Scientist: Our target surface is mostly helical and mixes greasy side chains with acidic and basic ones. A binder has to bury the greasy part without stranding the charges. How does the starting nanobody approach that? The target is an ImmA/IrrE family metallo-endopeptidase from an Acidobacteriota bacterium, possibly one domain of it.
Target sequence: MKHFSLSRIREVFPEFNKRPITENDFWRACKRFRIIVKQLPLSVDGYCERRRGRYYILINSRLTGYKWLHTALHEFCHFLFDAPDQNENYVFYRRPYDRDSIRDGMKRTVEARERFADAFALIAMLPMPELERLAHEDLTENHELLRLCQERIKVRADYGL
Starting nanobody, the first working design: QVQLQESGGGLVQAGGSLRLTCALSERLRRALSVGWFRQPPGKEREFVASLFGRAGTPHYTDSVKGRFTISRDNAENTLYLQMNSLKTEDTAVYYCAAFAIIRSGSDELFTYWGQGTQVTVSS

Here is the predicted structure of the unmutated complex.
């Protein structure tokens, strides 16, 4: 099980797992790190790439609300943990399949990184104090938020955060 | 003292039923979530079902929907998993879990696990 380096994360998001990380926090972080964010029609939710020394996060323009933010934070996680020391032209897709980059060992590594990035996004959006607060609310008519809370519990079980 | 103790596992033929029971200590009465996880042979522990919040809203992994029912007896502080239409793929060690804050003034949430009960489904 891969652990989270909270000290590194909190250099960027000081309130990580203490208060929800918002869309504004995401934009502020991207500006700080000179990440170019593009929103356009995609066949996938989002991806990230590095070209000529610039880092890009691309988000499907059809996404809104929690799904948008989850995707944005997921791709930002790849910037923090998966990208900095690679070749100048690097692409990390959330696409269903990149055949040229997947072998048994490589596929397992990609899958582990994707699970980690999903967990990062959920922890950022639903820190434990927020999850505790939401446990006392009636979420029966907010199906999307309720599902995020249930997924967040699974992340707690898997990562201890 | 925090304690979770599972019981009710065993050997059952495919298509059969079992009911798992988890006795929860009183300190877990206000856990923000309680649930069941399982570890199939040679695989990672995986989510099965949970109850979330004061409303006790159930959530199930897709492979058990319609076959398994999670419930809780508040008077006895006991969590149940009713498992019907069992398949060989349900063979696993089943763990009860609770997610709770035990100390006031601490921002620590703990995951508490039982020791597990073996469920074996033969064909």
């Amino acid at each position: 099980m891969k652990h989270f380096s909270l000290s590194r994360i909190r250099e960027v998001f000081p309130e990580f797992n203490k208060r929800p990380i918002t869309e504004n926090d995401f934009w502020r972080a991207c500006k700080r790190f000179r990440i170019i964010v593009k929103q356009l029609p995609l066949s996938v939710d989002g991806y990230c790439e590095r070209r000529r020394g610039r880092y890009y996060i691309l988000i499907n323009s059809r996404l809104t609300g929690y799904k948008w933010l989850h995707t944005a934070l997921h791709e930002f996680c790849h910037f923090l943990f998966d990208a900095p020391d690679q070749n100048e032209n690097y692409v990390f897709y959330r696409r269903p399949y990149d055949r040229d980059s997947i072998r048994d060992g490589m596929k397992r590594t990609v899958e582990a990184r994707e699970r980690f990035a999903d967990a990062f996004a959920l922890i950022a959006m639903l820190p434990m104090p927020e999850l505790e607060r939401l446990a006392h609310e009636d979420l029966t008519e907010n199906h999307e938020l309720l599902r995020l809370c249930q997924e967040r519990i699974k992340v707690r079980a898997d990562y201890g955060l | 003292q925090v304690q979770l103790q599972e019981s009710g596992g065993g050997l059952v033929q495919a298509g059969g039923s079992l009911r798992l029971t988890c006795a929860l200590s009183e300190r877990l009465r206000r856990a923000l979530s309680v649930g069941w996880f399982r570890q199939p042979p040679g695989k990672e522990r995986e989510f099965v079902a949970s109850l979330f919040g004061r409303a006790g809203t159930p959530h199930y992994t897709d492979s058990v929907k319609g076959r398994f029912t999670i419930s809780r007896d508040n008077a006895e502080n006991t969590l149940y998993l009713q498992m019907n239409s069992l398949k060989t793929e349900d063979t696993a060690v089943y763990y009860c879990a609770a997610f709770a804050i035990i100390r006031s003034g601490s921002d620590e949430l703990f995951t508490y696990w039982g020791q597990g009960t073996q469920v074996t489904v033969s064909s």

Colleague: Residues are numbered straight along each chain, not in an antibody scheme. In the binder, CDR2 residue F52 sits on the target's L131, L134, A135, C149 and I153. From CDR3, F99 covers I153, R156 and A157, while L109 packs on M128 and R156. R54, in CDR2, pairs backbone to backbone with A135. All of this is modelled: every structure and every binding outcome we discuss is computed, and none has been measured.

Scientist: Start with S50R, in CDR2. Is the binder's predicted binding lower or higher after that mutation?

Colleague: Lower, by a wide margin in the prediction. S50 makes no steady contact with the target in the working design, and with R50 the model no longer settles on a dependable pose, so there are no new contacts to compare. My inference is that this position has little room for a long, charged side chain. The starting design stays the working design.

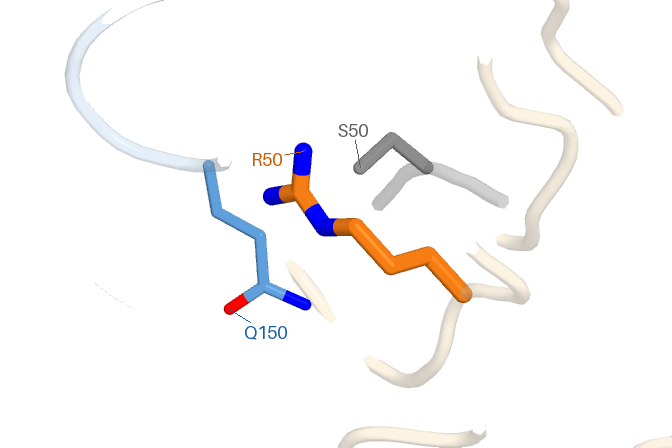
Close-up of S50R with target residue Q150; the old side chain is gray, the new one orange and the target blue. Throughout, dashed lines are the polar contacts of just the one model drawn; the text goes by what most predictions agree on, which may be fewer bonds.

Scientist: Next is G53V, also in CDR2. Does it hurt or help the predicted binding?

Colleague: It hurts, and the predicted drop is large. G53 only grazes the target's A135, and V53 leaves no trustworthy placement to inspect. Glycine has no side chain, so the likely trouble is added bulk in a loop lying close to the target. The working design is unchanged.

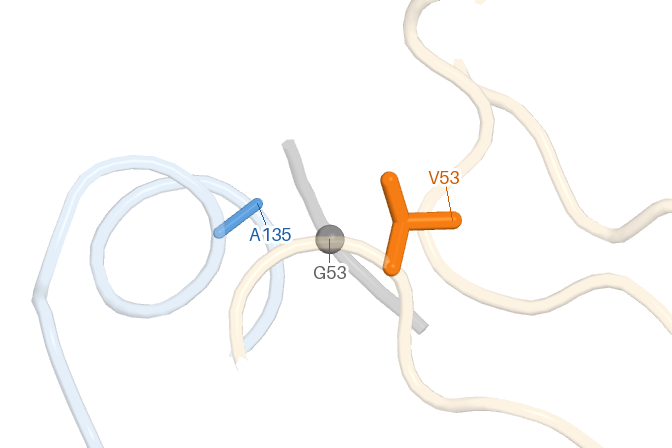
Close-up of G53V with target residue A135.

Scientist: Now two CDR2 mutations together, S50V and P58L. Could they give the binder a tighter hold?

Colleague: No, a much looser hold is predicted. S50 has no steady partner, and P58 lightly touches the target's Q150. The pose becomes unreliable with both changes, so the contacts can't say which one does the damage. Both new side chains are greasy, and perhaps neither spot offers a greasy pocket to receive them. We keep the starting design.

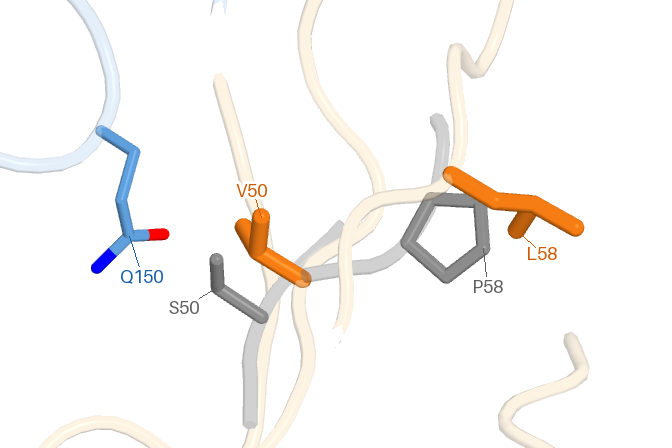
Close-up of S50V and P58L with target residue Q150.

Scientist: And S50E alone? If it were adopted, would it be worth keeping for binding?

Colleague: No, binding is predicted to decline sharply with it. Again S50 starts without a steady contact, and E50 yields no pose to rely on. R50 carried the opposite charge and fared just as badly, so the sign of the charge is probably not the whole story. Size is a better suspect, since both side chains are much larger than serine. The working design stands.

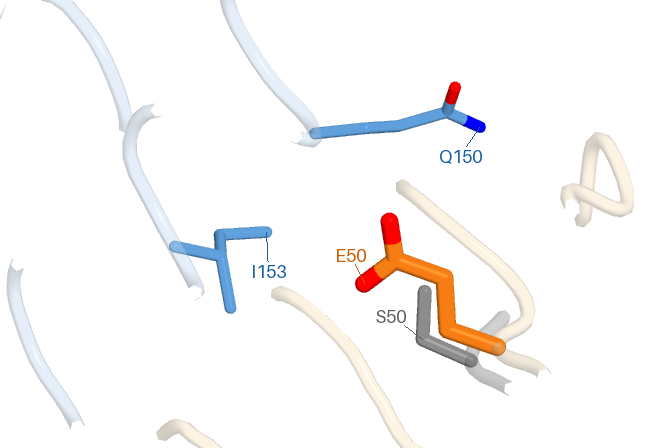
Close-up of S50E with target residues Q150 and I153.

Scientist: Take T57S, in CDR2. How does that variant bind compared with the working design?

Colleague: It is predicted to bind more tightly, a plain improvement. T57 packs on the target's L146, and its backbone hydrogen-bonds to Q150. S57 still packs on L146, but now its side chain hydrogen-bonds to T140 and to the backbone of L139 and T140. F52 also reaches L139, while S33, F37 and F99 each lose a contact. I'd infer that the smaller serine lets its hydroxyl settle among those polar groups. T57S is carried forward into the working design.

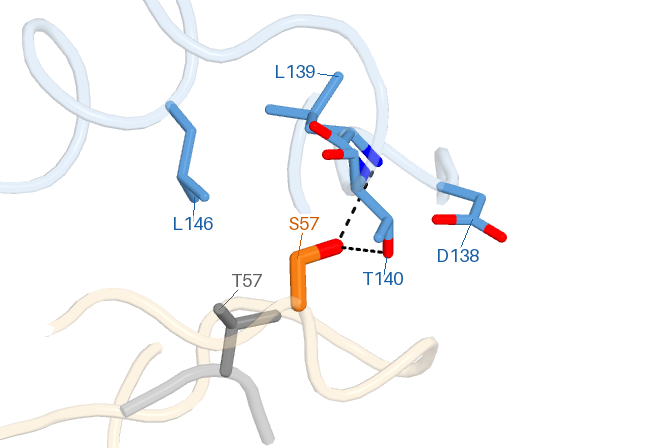
Close-up of T57S with target residues D138, L139, T140 and L146.

Scientist: On that new background, A55R in CDR2. How's the predicted binding affected?

Colleague: Negatively, by a clear but not drastic amount. A55 packs on the target's D138, and R55 does too, but the model shows no salt bridge between them. Meanwhile S57 loses its hydrogen bonds to T140's side chain and backbone. Losing those bonds without gaining a charge pair may explain the decline. A55 stays in the working design.

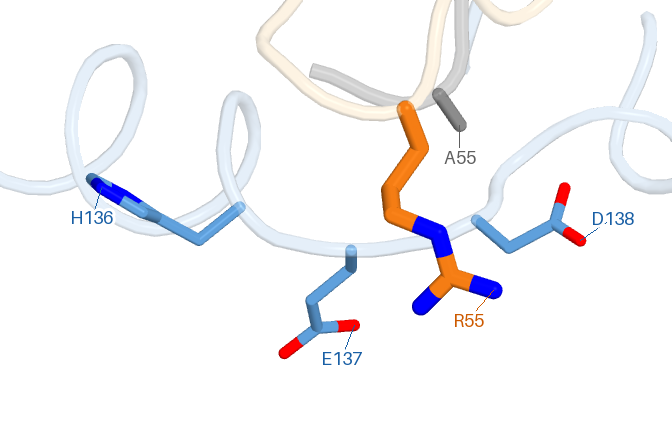
Close-up of A55R with target residues H136, E137 and D138.

Scientist: Three CDR2 mutations at once: S50D, G53T and R54S. Is the predicted binding lower or higher?

Colleague: Much lower, as predicted. In the current working design S50 hydrogen-bonds to the target's Q150, G53 brushes A135, and R54 pairs with A135 through its backbone while its side chain lies on H136. With all three changed, the pose can't be trusted. S54 is too short to replace arginine's reach, which may contribute, but the trial can't separate the three. Nothing is carried forward.

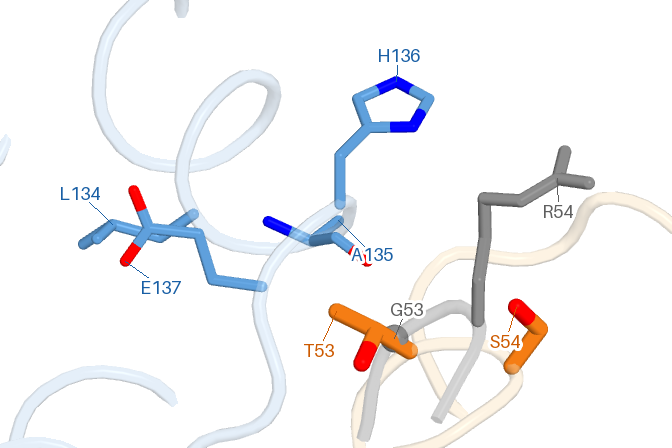
Close-up of G53T and R54S, laid onto the earlier design's pose, with target residues L134, A135, H136 and E137.

Scientist: What about P58S, a single change in CDR2? Does it hurt or help?

Colleague: It hurts, with a large predicted loss. P58 makes only light contact with the target's T140 and L146, and the S58 variant has no well-defined pose. So few contacts hardly account for so big a drop. Proline is rigid, and its value may lie in holding the loop's shape; P58L, tried earlier alongside S50V, would lose that too. The working design keeps P58.

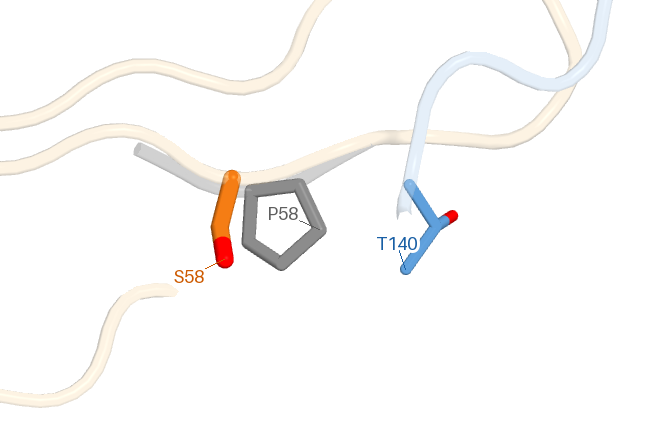
Close-up of P58S with target residue T140.

Scientist: Next, S50P in CDR2 with L109V in CDR3. Could that pair tighten the hold?

Colleague: No, the predicted hold is far looser. S50 hydrogen-bonds to Q150, which proline's side chain cannot do, and L109 packs on M128 and R156, where valine is shorter. Either could matter, but the pose is lost and the mutations came together, so the blame can't be divided. The working design remains as it was.

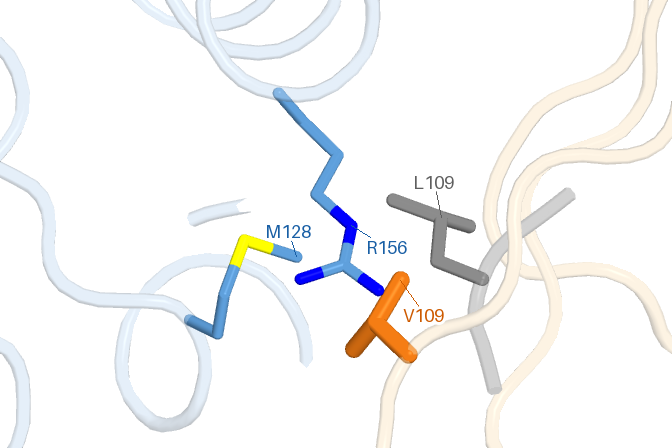
Close-up of L109V with target residues M128 and R156.

Scientist: Then F52L and A55L in CDR2, plus L109E in CDR3. Would the set be worth keeping?

Colleague: No, binding is predicted to fall steeply with it. F52 covers a broad greasy patch: L131, L134, A135, L139, L146, C149 and I153. A55 packs on D138, and L109 on M128 and R156. No reliable pose survives the triple change. Leucine is smaller than phenylalanine and has no aromatic ring, so a poorer fill of that patch is plausible, though the other two mutations could share the fault. We hold the working design.

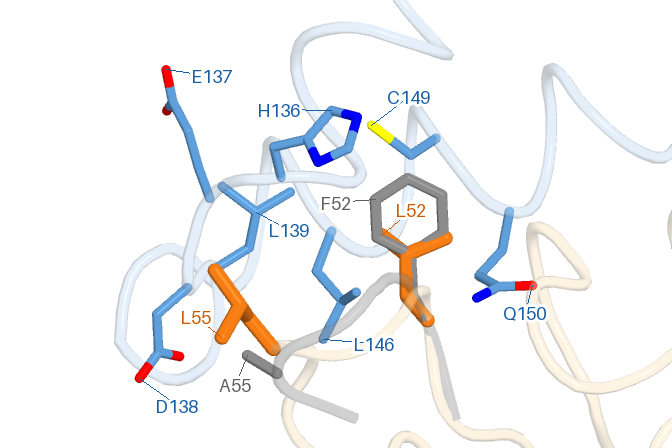
Close-up of F52L and A55L, laid onto the earlier design's pose, with target residues H136, E137, D138, L139, L146, C149 and Q150.

Scientist: Now S33A in CDR1 with R54K in CDR2. How does this variant bind compared with the working design?

Colleague: Much more tightly, according to the prediction. S33 barely reaches the target's Q150 and I153, whereas A33 packs properly on I153. K54 keeps the backbone pairing with A135 but gives up the packing on H136. Elsewhere, F37 packs on A157, P58's backbone hydrogen-bonds to Q150, and H59 hydrogen-bonds to E151, while S50 loses its bond to Q150. Swapping a hydroxyl for a methyl beside isoleucine makes chemical sense, but the trial doesn't show how much either mutation contributes. Both enter the working design.

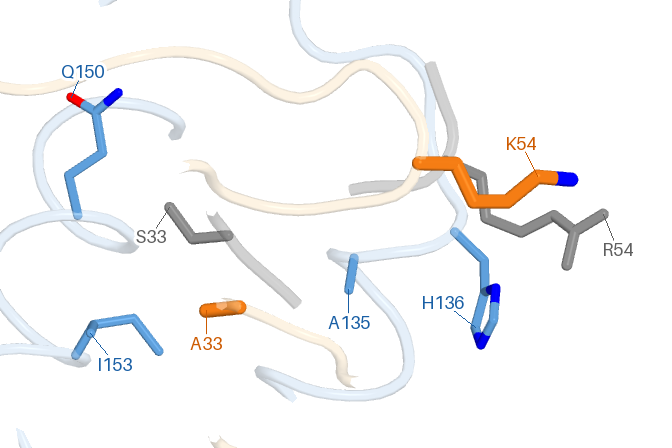
Close-up of S33A and R54K with target residues A135, H136, Q150 and I153.

Scientist: T111E, in CDR3. How's binding affected?

Colleague: It isn't, really; the prediction is about level. T111 hydrogen-bonds to the target's R156, and E111 forms a salt bridge with the same arginine. One polar partner seems to stand in for another, with no clear net gain. T111 stays in the working design.

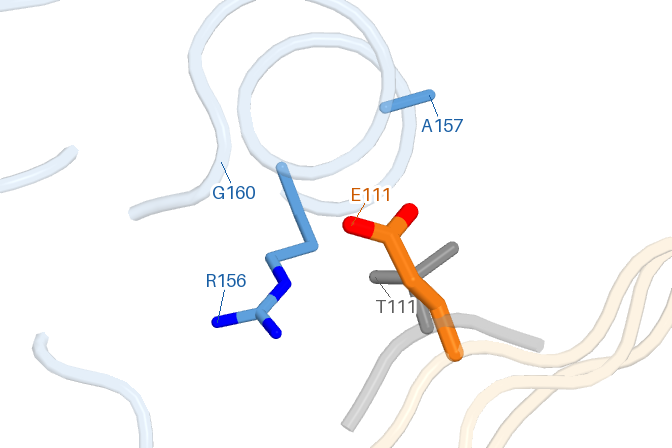
Close-up of T111E with target residues R156, A157 and G160.

Scientist: Another triple: A33L in CDR1, with F52L and K54F in CDR2. Is predicted binding lower or higher?

Colleague: Lower, and by a lot in the prediction. A33 packs on I153, F52 on L131, L134, A135, C149 and I153, and K54 pairs with A135 through its backbone. The variant gives no pose firm enough to read. The set reshuffles bulk across the greasy patch and its edge, which may spoil the fit, but no single change can be blamed. The working design is kept.

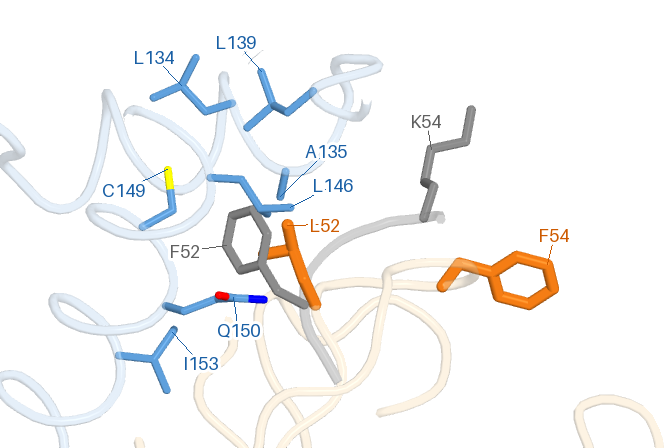
Close-up of F52L and K54F, laid onto the earlier design's pose, with target residues L134, A135, L139, L146, C149, Q150 and I153.

Scientist: A55R again, now with G56S beside it in CDR2 and F110E in CDR3. Does the combination hurt or help?

Colleague: It helps, a plain gain in the prediction. A55 and G56 have no steady contacts in this background, and F110 only skims the target's R156. Now R55 packs on D138 and T140 and forms a salt bridge with D138, and E110 forms one with R156. K54 also packs on E137 and D138, while S56 still touches nothing steadily. Opposite charges meeting at both places is a reasonable explanation. A55R alone lost ground earlier, but there it formed no salt bridge and the background was different. Credit stays with the group, and all three join the working design.

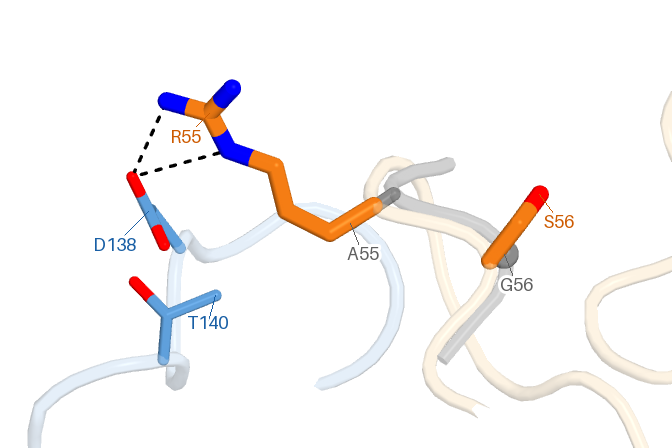
Close-up of A55R and G56S with target residues D138 and T140.

Scientist: I101F, in CDR3. Could it give a tighter hold?

Colleague: No, the predicted hold stays similar. Both I101 and F101 pack on the target's E132, so the larger aromatic ring finds no new partner. The salt bridge between E110 and R156 disappears from the model, yet the contacts don't show what makes up for it. I101 remains in the working design.

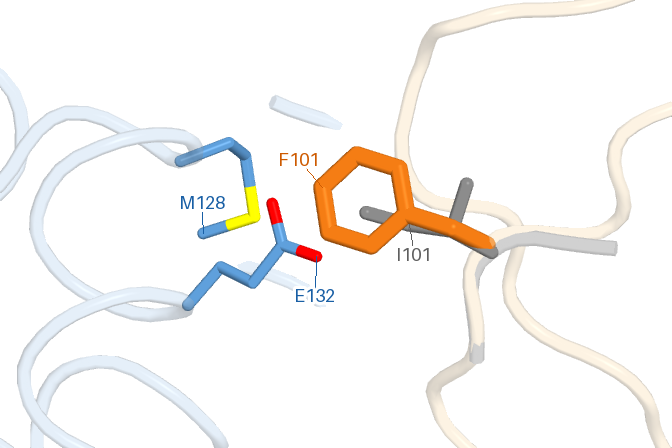
Close-up of I101F with target residues M128 and E132.

Scientist: F99L and T111R, both in CDR3. Worth keeping for binding?

Colleague: No, a severe decline is predicted. F99 packs on I153, R156 and A157, and T111 hydrogen-bonds to R156. The variant has no dependable pose. R111 would bring a positive charge towards the target's own arginine, and L99 gives up an aromatic ring; either might hurt, and the trial can't tell them apart. The working design is untouched.

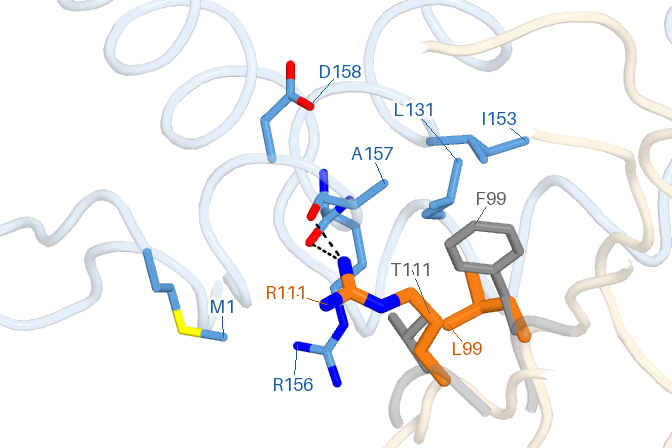
Close-up of F99L and T111R with target residues M1, L131, I153, R156, A157 and D158.

Scientist: And G53P, in CDR2: how does it bind compared with the working design?

Colleague: Far more weakly, by prediction. This time there is a pose to examine. G53 only brushes A135, while P53 packs on A135, L139 and L146. But F52 loses L134, and K54 loses H136 and E137. The bulkier, stiffer residue probably gains its own contacts at its neighbours' expense. The working design keeps G53.

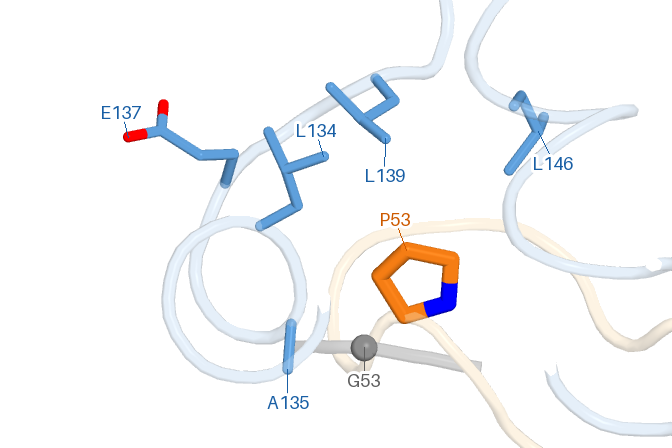
Close-up of G53P with target residues L134, A135, E137, L139 and L146.

Scientist: So where does that leave us?

Colleague: With the design that took in T57S, then S33A and R54K, then A55R, G56S and F110E. It is predicted to bind far better than the starting nanobody.
Final design: QVQLQESGGGLVQAGGSLRLTCALSERLRRALAVGWFRQPPGKEREFVASLFGKRSSPHYTDSVKGRFTISRDNAENTLYLQMNSLKTEDTAVYYCAAFAIIRSGSDELETYWGQGTQVTVSS

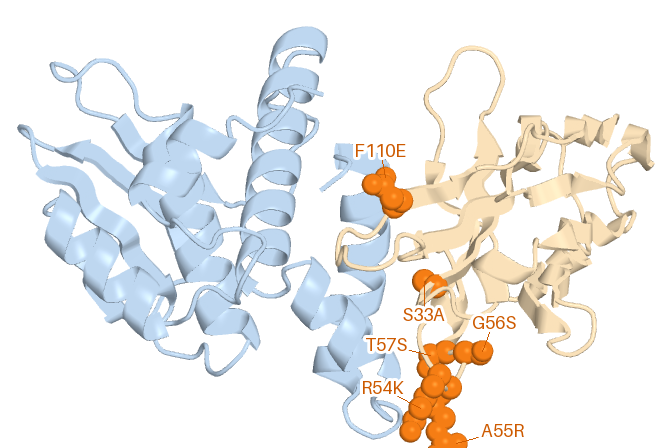
The whole final complex, target pale blue and binder pale orange, with the side chains that differ from the start as orange spheres.

Scientist: What does this target want from a binder, then?

Colleague: The predictions favor a greasy, aromatic core with matched charges around it. F52 fills the patch formed by L131, L134, A135, C149 and I153, and F99 covers I153 and A157. Both sets that replaced F52 with leucine failed, as did the one that did so at F99, though always in company. L109 belongs on M128 and R156, and a small A33 suits I153.

At the rim, the predictions favor a basic residue at 55 where it can pair with D138, and an acidic one at 110 facing R156, though that evidence comes from a combined trial. Position 111 accepts threonine or glutamate towards R156; arginine there is a risk. K54 keeps its backbone pairing with A135 and reaches H136, E137 and D138.

CDR2 also needs its shape. Serine is favored at 57, and proline at 58. Keep glycine at 53, where valine and proline each failed alone, and serine at 50, where arginine and glutamate did. What to avoid is bulk at 50 or 53, and a charge with no partner. A new contact is no gain if it costs F52 or K54 theirs.